# Nanobody design review: an Acinetobacter GNAT family N-acyltransferase

The target was a GNAT family N-acyltransferase from Acinetobacter.

Target sequence: MTEQELDRIGKFRLAQYQRRLPYMLSSLDPDGQDAFDQHSYHFYIQDEQHILAVVRYTPAPFELAQLLQKDQFFAVLTENNQEKTLEISRLIAADTHHYRGLMPALLLYSSLYLSLVGGYRYYITYCRADRAAKFSSFRQNVTQQQFKIPSRGEQHYLLYAGTLSSACWQGIRSAYQRRVKKNHA

Starting nanobody, numbered sequentially along the chain: QVQLVESGGGLVQAGASLRLSCAASGSISGIRPRSMGWYRQAPGKQRELVAAISGSDGTINYADSVKGRFTISRDRAKNMVYLQMNSLKPEDTAVYYCNFALLYRYRRESSWGQGTQVTVSS

Co-folded model of the target and the binder:
Amino acid sequence: MTEQELDRIGKFRLAQYQRRLPYMLSSLDPDGQDAFDQHSYHFYIQDEQHILAVVRYTPAPFELAQLLQKDQFFAVLTENNQEKTLEISRLIAADTHHYRGLMPALLLYSSLYLSLVGGYRYYITYCRADRAAKFSSFRQNVTQQQFKIPSRGEQHYLLYAGTLSSACWQGIRSAYQRRVKKNHA
Amino acid sequence: QVQLVESGGGLVQAGASLRLSCAASGSISGIRPRSMGWYRQAPGKQRELVAAISGSDGTINYADSVKGRFTISRDRAKNMVYLQMNSLKPEDTAVYYCNFALLYRYRRESSWGQGTQVTVSS
């Protein structure tokens, strides 16, 4: 990932957070990047130089290790799995009507690539507890434990963990279920 | 180590203007900021981004609540960043913090100032 590509991703993050999730802006430096970006894998979809969706996969050390107490973190992830585990974060899609299914496609490609080429097996991630029903893609390994991130206000979060292959399948299933519901409206 | 000092805060009435300054000092010689920006935090609220300058191409971003009223600028020679705040409103009351994001030996480090209080009375 080049410096210029990270700059483009940072600008995209700022624009999307400002419009839809302004409380997340405090989690970024002024250029839309953070300390984890340089040792992470980044994937994006674009159309004519405009980024449409992004995702970040972070190998150890994880952001969650800084956000959680040690006992909470190790309750979700065994030490032996850490070297084959990726933290999924900064999962953002542009709100465009023409590009539905971008996030499932991005997740499918990126998780397959990192599994086959990178040798990774597992993921960890988190989402807001009040949006858990909308993030059914990761439901298989939801912990029941909620937590807060002090820099992000009073929102509660749920932890997710599982295999990269299960994340792919859950993403495809969720995109199909959304398409079926929309067709019946 | 880089130390940031904000100045220019104060108590003003609604509609007034203030100019905040942020000076970088310490071991900044030869280190170029990757980005510079202003954040604010009102009591009982989380810190929010107000205005930012990207170091690579100078792209400027503002929070929607301050567009058209606030202007961020910088002086590269002096390693200063400024925030011109016009048409101040009571909801702009907060502690304002500057932030420099630095890239040193492939490490990204954020430096924060201690903050300067801005109070806008109605």
């Amino acid at each position: 990932m080049t410096e210029q590509e990270l700059d483009r991703i940072g600008k995209f993050r700022l624009a999307q957070y400002q419009r839809r999730l302004p409380y997340m802006l405090s989690s970024l430096d002024p250029d839309g990047q953070d300390a984890f970006d340089q040792h992470s894998y980044h994937f994006y979809i674009q159309d004519e130089q405009h980024i449409l969706a992004v995702v970040r996969y972070t190998p150890a050390p994880f952001e969650l290790a800084q956000l959680l107490q040690k006992d909470q973190f190790f309750a979700v992830l065994t030490e032996n799995n850490q070297e084959k585990t990726l933290e999924i974060s900064r999962l953002i899609a542009a709100d465009t009507h023409h590009y539905r299914g971008l996030m499932p496609a991005l997740l499918l490609y990126s998780s397959l690539y990192l599994s086959l080429v990178g040798g990774y097996r597992y993921y960890i991630t988190y989402c807001r507890a009040d949006r858990a029903a909308k993030f059914s893609s990761f439901r298989q390994n939801v912990t029941q434990q909620q937590f807060k991130i002090p820099s992000r206000g009073e929102q509660h979060y749920l932890l997710y963990a599982g295999t990269l292959s299960s994340a792919c399948w859950q993403g495809i299933r969720s995109a199909y279920q959304r398409r079926v519901k929309k067709n019946h409206a | 180590q880089v130390q940031l000092v904000e100045s220019g805060g104060g108590l003003v009435q609604a509609g007034a203007s203030l100019r905040l300054s942020c000076a970088a000092s310490g071991s900044i010689s030869g280190i170029r900021p990757r980005s510079m920006g202003w954040y604010r935090q009102a009591p009982g609220k989380q810190r929010e981004l107000v205005a930012a300058i990207s170091g690579s191409d100078g792209t400027i971003n503002y929070a929607d609540s301050v567009k058209g009223r606030f202007t961020i600028s910088r002086d590269r020679a002096k390693n200063m960043v400024y925030l011109q705040m016009n048409s101040l409103k009571p909801e702009d009351t907060a502690v304002y913090y500057c932030n420099f994001a630095l890239l040193y030996r492939y490490r990204r480090e954020s430096s924060w100032g201690q903050g300067t209080q801005v109070t806008v009375s109605s």

All structures and binding effects described here were computed rather than measured.

## 1. Arg108Tyr

The binder's Arg108, in CDR3, formed salt bridges with target Asp29 and Asp31, hydrogen-bonded to Gln33, and lay against Gln33, Asp34 and Ala35. Tyrosine greatly weakened the predicted interaction, leaving no reliable bound arrangement. A neutral ring probably could not replace arginine's positive charge against this acidic loop.

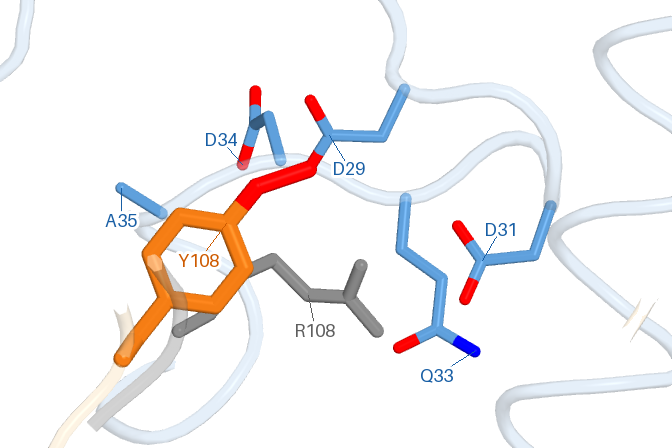
Arg108Tyr near target Asp29, Asp31, Gln33, Asp34 and Ala35, with the old side chain gray, the new one orange and target residues blue. Here and below, any dashes link polar atoms that lie close in one sampled model; only those that persist from model to model count as bonds in the text.

## 2. Asn61Ile

The binder's Asn61, in CDR2, only grazed the target's helical residues Leu14 and Gln18. Predicted binding remained comparable with isoleucine, and the starting design was retained. Ile61 settled against target Leu14, but this hydrophobic contact apparently added little.

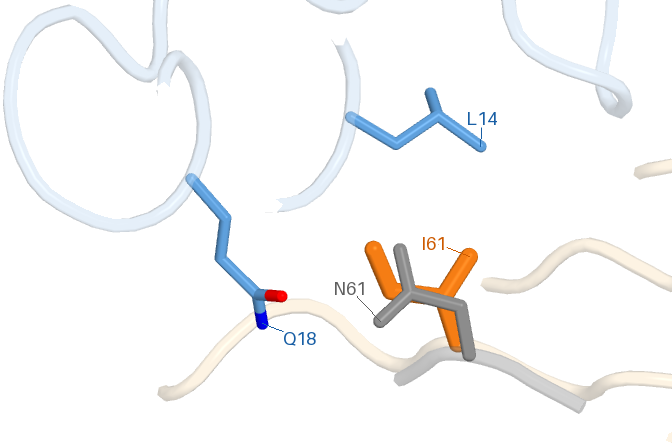
Asn61Ile beside target Leu14 and Gln18.

## 3. Tyr106Gly

The binder's Tyr106, in CDR3, made only slight contact with target Gln38. Glycine appeared to help binding in the model, and this mutant became the best design so far. Contact with Gln38 stayed marginal and did not explain the gain. Glycine may have let CDR3 adopt a more suitable backbone shape.

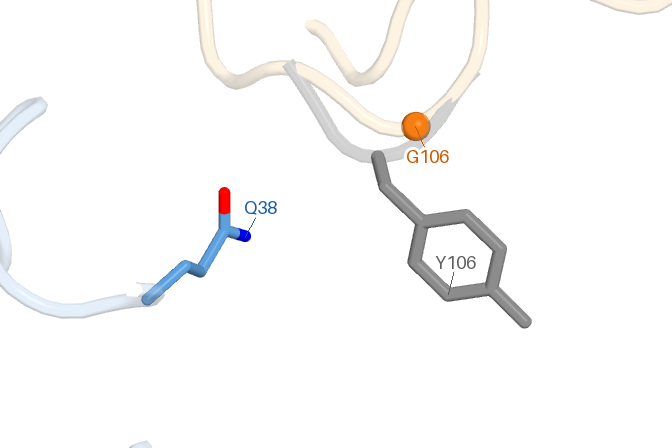
Tyr106Gly beside target Gln38.

## 4. Gly106Pro

The binder's new Gly106, which just brushed target Gln38, was replaced by proline. The substitution weakened the predicted interaction, so glycine stayed. Contact with Gln38 remained faint. Because proline restricts the backbone, the result fitted the idea that this position benefits from conformational freedom.

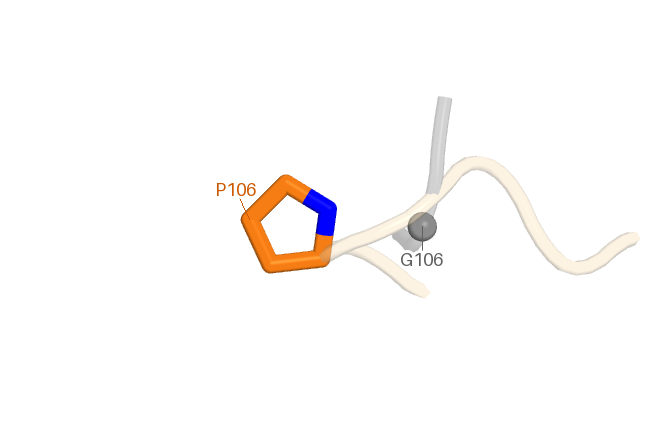
Gly106Pro, with no target residue close enough to be drawn.

## 5. Ser110Glu

The binder's Ser110, in CDR3, hydrogen-bonded to target Asp29. Predicted binding deteriorated sharply with glutamate, and the mutant was dropped. It had no convincing placement on the target, probably because a longer, negatively charged side chain had replaced a small hydrogen-bond donor beside an aspartate.

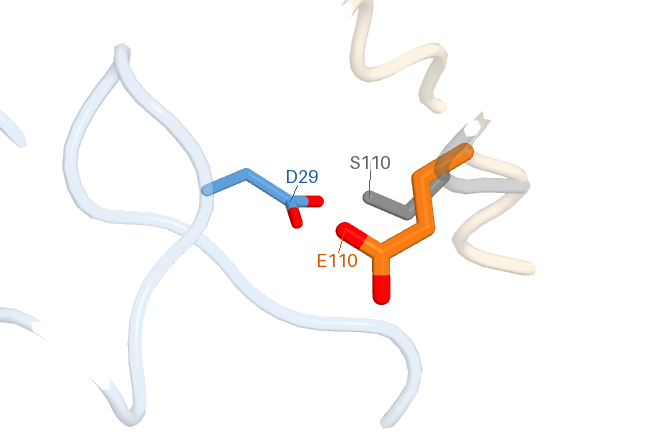
Ser110Glu near target Asp29, with the mutant laid onto the earlier design's pose.

## 6. Arg108Lys

Lysine was tried at the binder's Arg108, which paired with target Asp29 and Asp31 and lay along Gln33 to Ala35. It appeared to hurt modelled binding, and arginine stayed.

Lys108 kept the Asp29 salt bridge, rested against Asp29 and Gln33, and made a backbone hydrogen bond to Gln38, but lost the Asp31 bridge and Gln33 hydrogen bond. Elsewhere, binder Ser54 gained a hydrogen bond to the target backbone, while Ser35 and Ser56 lost theirs to the target and Arg34 no longer lay against target Glu3. Charge alone seemed insufficient: arginine's broad guanidinium group can engage more partners than lysine's amine.

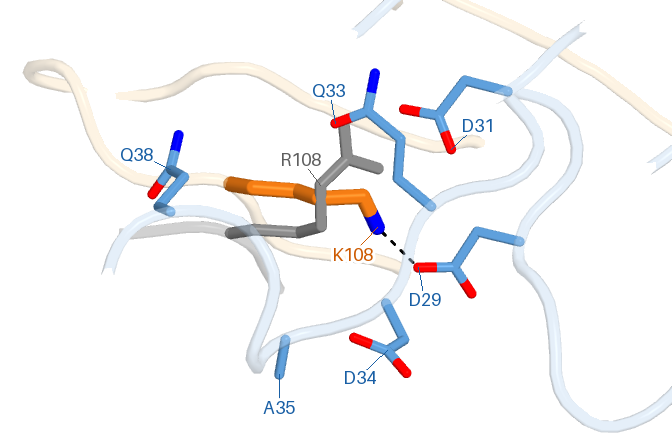
Arg108Lys among target Asp29, Asp31, Gln33, Asp34, Ala35 and Gln38.

## 7. Ala101Phe

The binder's Ala101, in CDR3, sat against target Asp29. Phenylalanine greatly weakened the predicted interaction and was not kept. No dependable complex emerged, suggesting that a space suited to a methyl group could not take an aromatic ring.

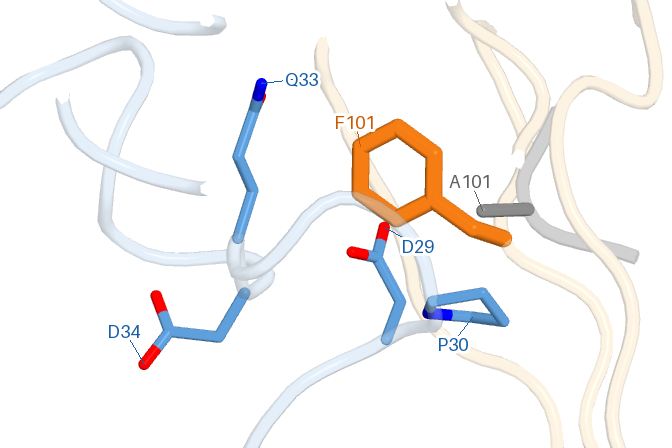
Ala101Phe near target Asp29, Pro30, Gln33 and Asp34.

## 8. Ser35Arg

The binder's Ser35, in CDR1, rested on target Pro30 and Asp31 and hydrogen-bonded to the Asp31 backbone. Predicted binding deteriorated severely with arginine, so serine stayed. The mutant could not be placed reliably. Although positive charge might suit the nearby aspartates, arginine was probably too large here.

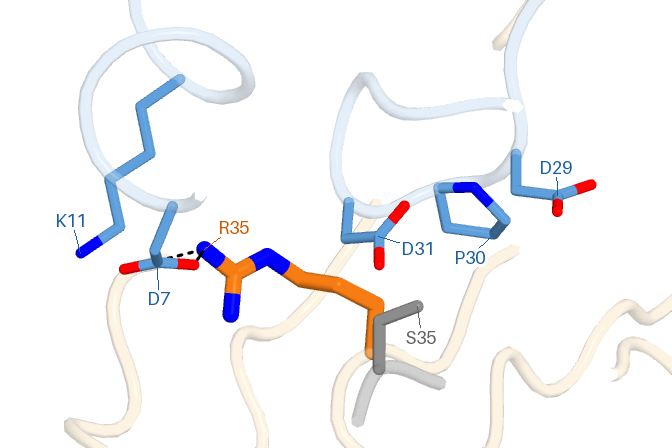
Ser35Arg near target Asp7, Lys11, Asp29, Pro30 and Asp31.

## 9. Ser35Glu

The binder's Ser35, against target Pro30 and Asp31, was next changed to glutamate. This appeared to hurt modelled binding badly and was discarded. The bound arrangement was again uncertain. Repulsion from the target's aspartates may have contributed, but losses with both charges pointed toward size.

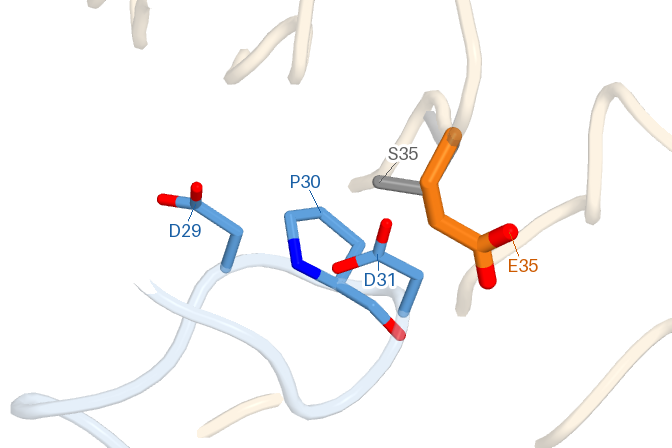
Ser35Glu near target Asp29, Pro30 and Asp31.

## 10. Asp57Tyr

The binder's Asp57, in CDR2, formed a salt bridge with Lys11 on a target helix. Tyrosine weakened the predicted interaction, and aspartate was retained. Tyr57 found no consistent partner. Binder Ser56 and Thr59 also lost their hydrogen bonds to target Asp7 and Lys11, and binder Gln46 left target Arg152. The charge pair probably helped hold CDR2 against the helix.

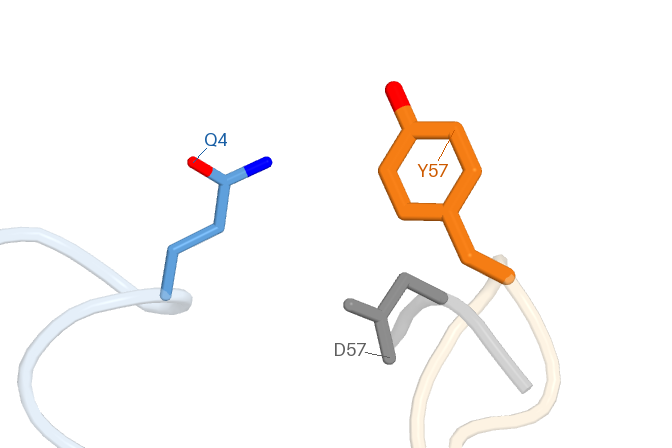
Asp57Tyr with target Gln4, the old binder laid onto the new pose.

## 11. Ser35Trp

Tryptophan replaced the binder's Ser35 at its contact with target Pro30 and Asp31. Predicted binding deteriorated greatly, and the mutant was set aside. It yielded no credible complex. Aromatic rings often stack well on proline, but this position apparently lacked the room.

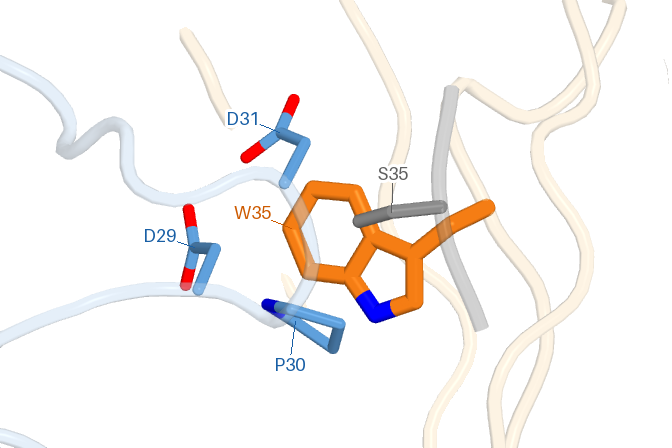
Ser35Trp near target Asp29, Pro30 and Asp31.

## 12. Arg34Lys

The binder's Arg34, in CDR1, lay against target Glu3 and formed salt bridges with Glu3 and Asp7. Lysine seemed neutral for predicted binding, so arginine stayed. Lys34 preserved the salt bridges, although the close fit against Glu3 and binder Ser56's hydrogen bond to target Asp7 disappeared. Here, unlike at binder position 108, either positive residue appeared adequate.

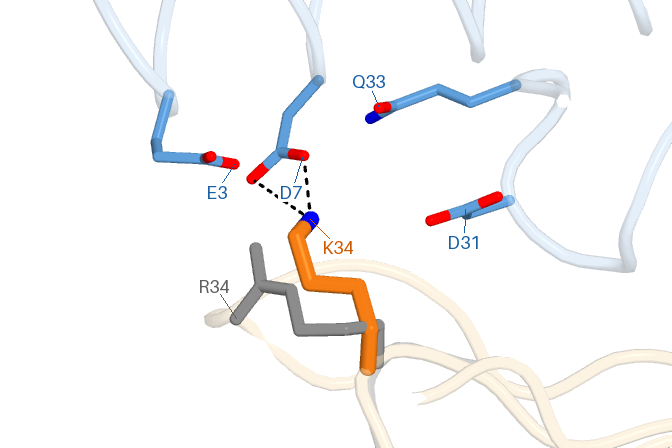
Arg34Lys near target Glu3, Asp7, Asp31 and Gln33.

## 13. Gly37Ser

The binder's Gly37, in CDR1, only skimmed target Pro30. Serine greatly weakened the predicted interaction and was not adopted. The model gave no trustworthy bound position. Even a small side chain may have crowded Pro30 or disturbed the nanobody's local structure, so slight contact did not imply spare room.

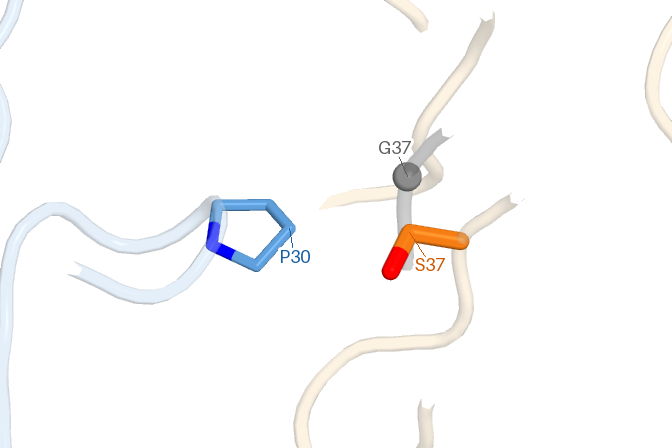
Gly37Ser beside target Pro30.

## 14. Leu103Ser

The binder's Leu103, in CDR3, had only glancing contact with target Glu3 and Gln38. Predicted binding improved with serine, making Tyr106Gly/Leu103Ser the best design so far.

Ser103 itself only brushed Glu3, but contacts shifted around target Asp29: binder Tyr39 and Arg108 came to rest against it and Asn99 hydrogen-bonded to it, while Ala101 lost contact. Binder Ser35 and Ser56 lost their hydrogen bonds to target Asp31 and Asp7. Removing a hydrophobic side chain from polar surroundings may have let the binder seat better on the loop.

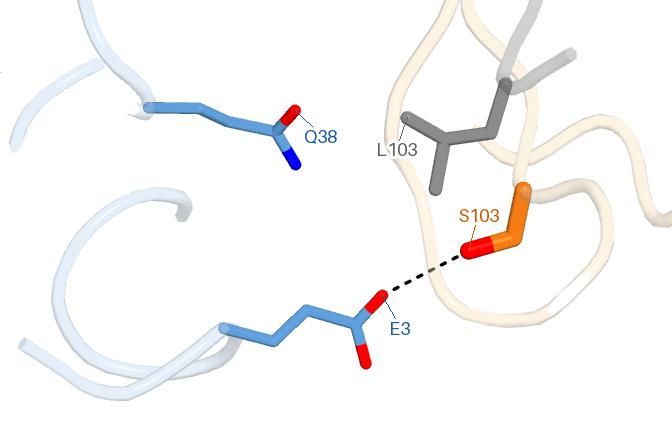
Leu103Ser near target Glu3 and Gln38.

## 15. Ser35Gly

The binder's Ser35 still rested on target Pro30 and Asp31, now without its hydrogen bond. Glycine appeared to help modelled binding and was carried forward into the best design so far.

Gly35 only grazed those residues. Binder Gln46 lost contact with target Arg152, Asp64 its hydrogen bond to target Gln18, and Arg108 its close fit against target Gln38. These losses did not explain the gain, but the results with arginine, glutamate and tryptophan suggested that the target loop needed clearance here.

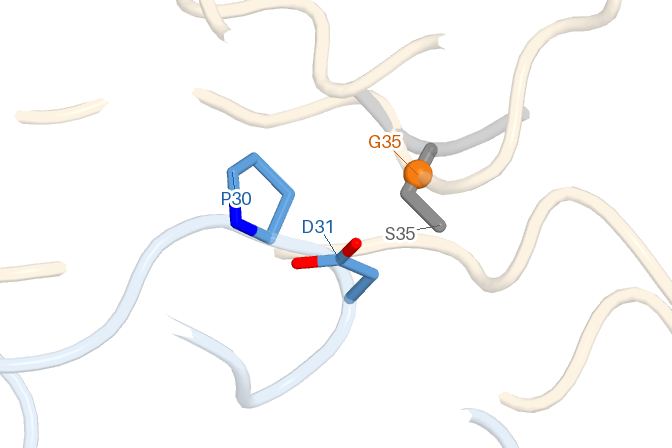
Ser35Gly beside target Pro30 and Asp31.

## 16. Asn61Tyr

By this stage the binder's Asn61 hydrogen-bonded to target Gln18. Tyrosine left the predicted interaction essentially unchanged, and asparagine stayed. Tyr61 lay against target Gln18 and Leu25, perhaps trading the hydrogen bond for surface contact of similar value. As with isoleucine, the position seemed tolerant.

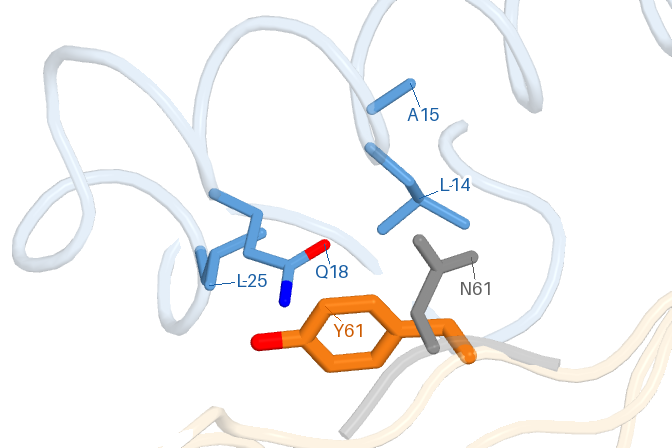
Asn61Tyr near target Leu14, Ala15, Gln18 and Leu25.

## 17. Arg107Glu

The binder's Arg107, in CDR3, made marginal contact with target Gln38. Predicted binding remained comparable with glutamate, and arginine was retained. Glu107 was just as peripheral, which probably explained why reversing the charge mattered so little.

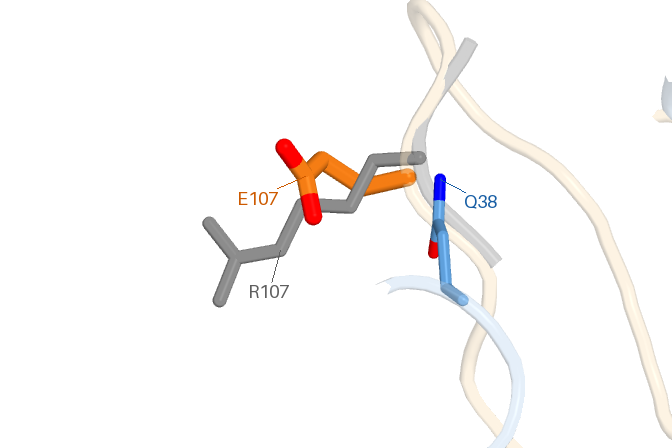
Arg107Glu beside target Gln38.

## The best design

The best design overall was Ser35Gly/Leu103Ser/Tyr106Gly, predicted to bind far better than the starting nanobody, with a confidently modelled interface.

Final sequence: QVQLVESGGGLVQAGASLRLSCAASGSISGIRPRGMGWYRQAPGKQRELVAAISGSDGTINYADSVKGRFTISRDRAKNMVYLQMNSLKPEDTAVYYCNFALSYRGRRESSWGQGTQVTVSS

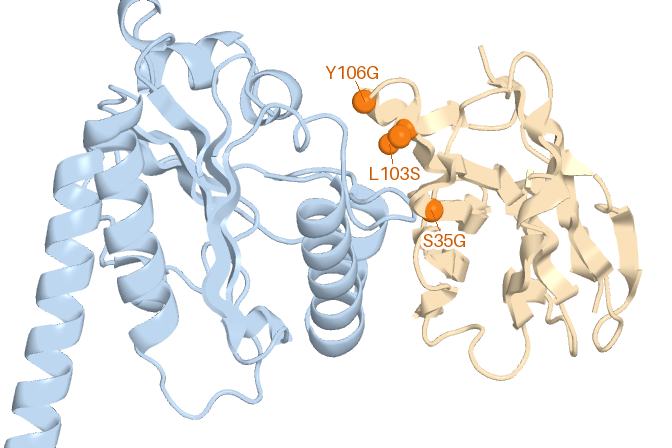
The final complex, with the target pale blue, the binder pale orange and the side chains that differ from the start as orange spheres.

## What the target wants from a binder

The predictions favored close complementarity to the target's acidic loop from Leu28 to Ala35. Binder position 108 needed arginine, which bridged target Asp29 and Asp31. Small polar residues suited target Asp29, which accepted hydrogen bonds from binder Ser110 and Asn99 in the final model. Binder Tyr39, Ala52 and Asn99 surrounded target Pro30, though none was varied.

Along the neighboring target helix, the predictions favored matched charges: arginine or lysine at binder position 34 for Glu3 and Asp7, and aspartate at 57 for Lys11. In the final model, binder Arg32 and Ser103 also engaged target Glu3.

Every retained substitution made a side chain smaller. The predictions favored glycine at binder positions 35, 37 and 106, alanine at 101 and serine at 103, while the changes tried at 61 and 107 made little difference. They argued against bulk at 35 or 101, even serine at 37, proline at 106, glutamate at 110, and giving up the salt bridges of Asp57 or Arg108.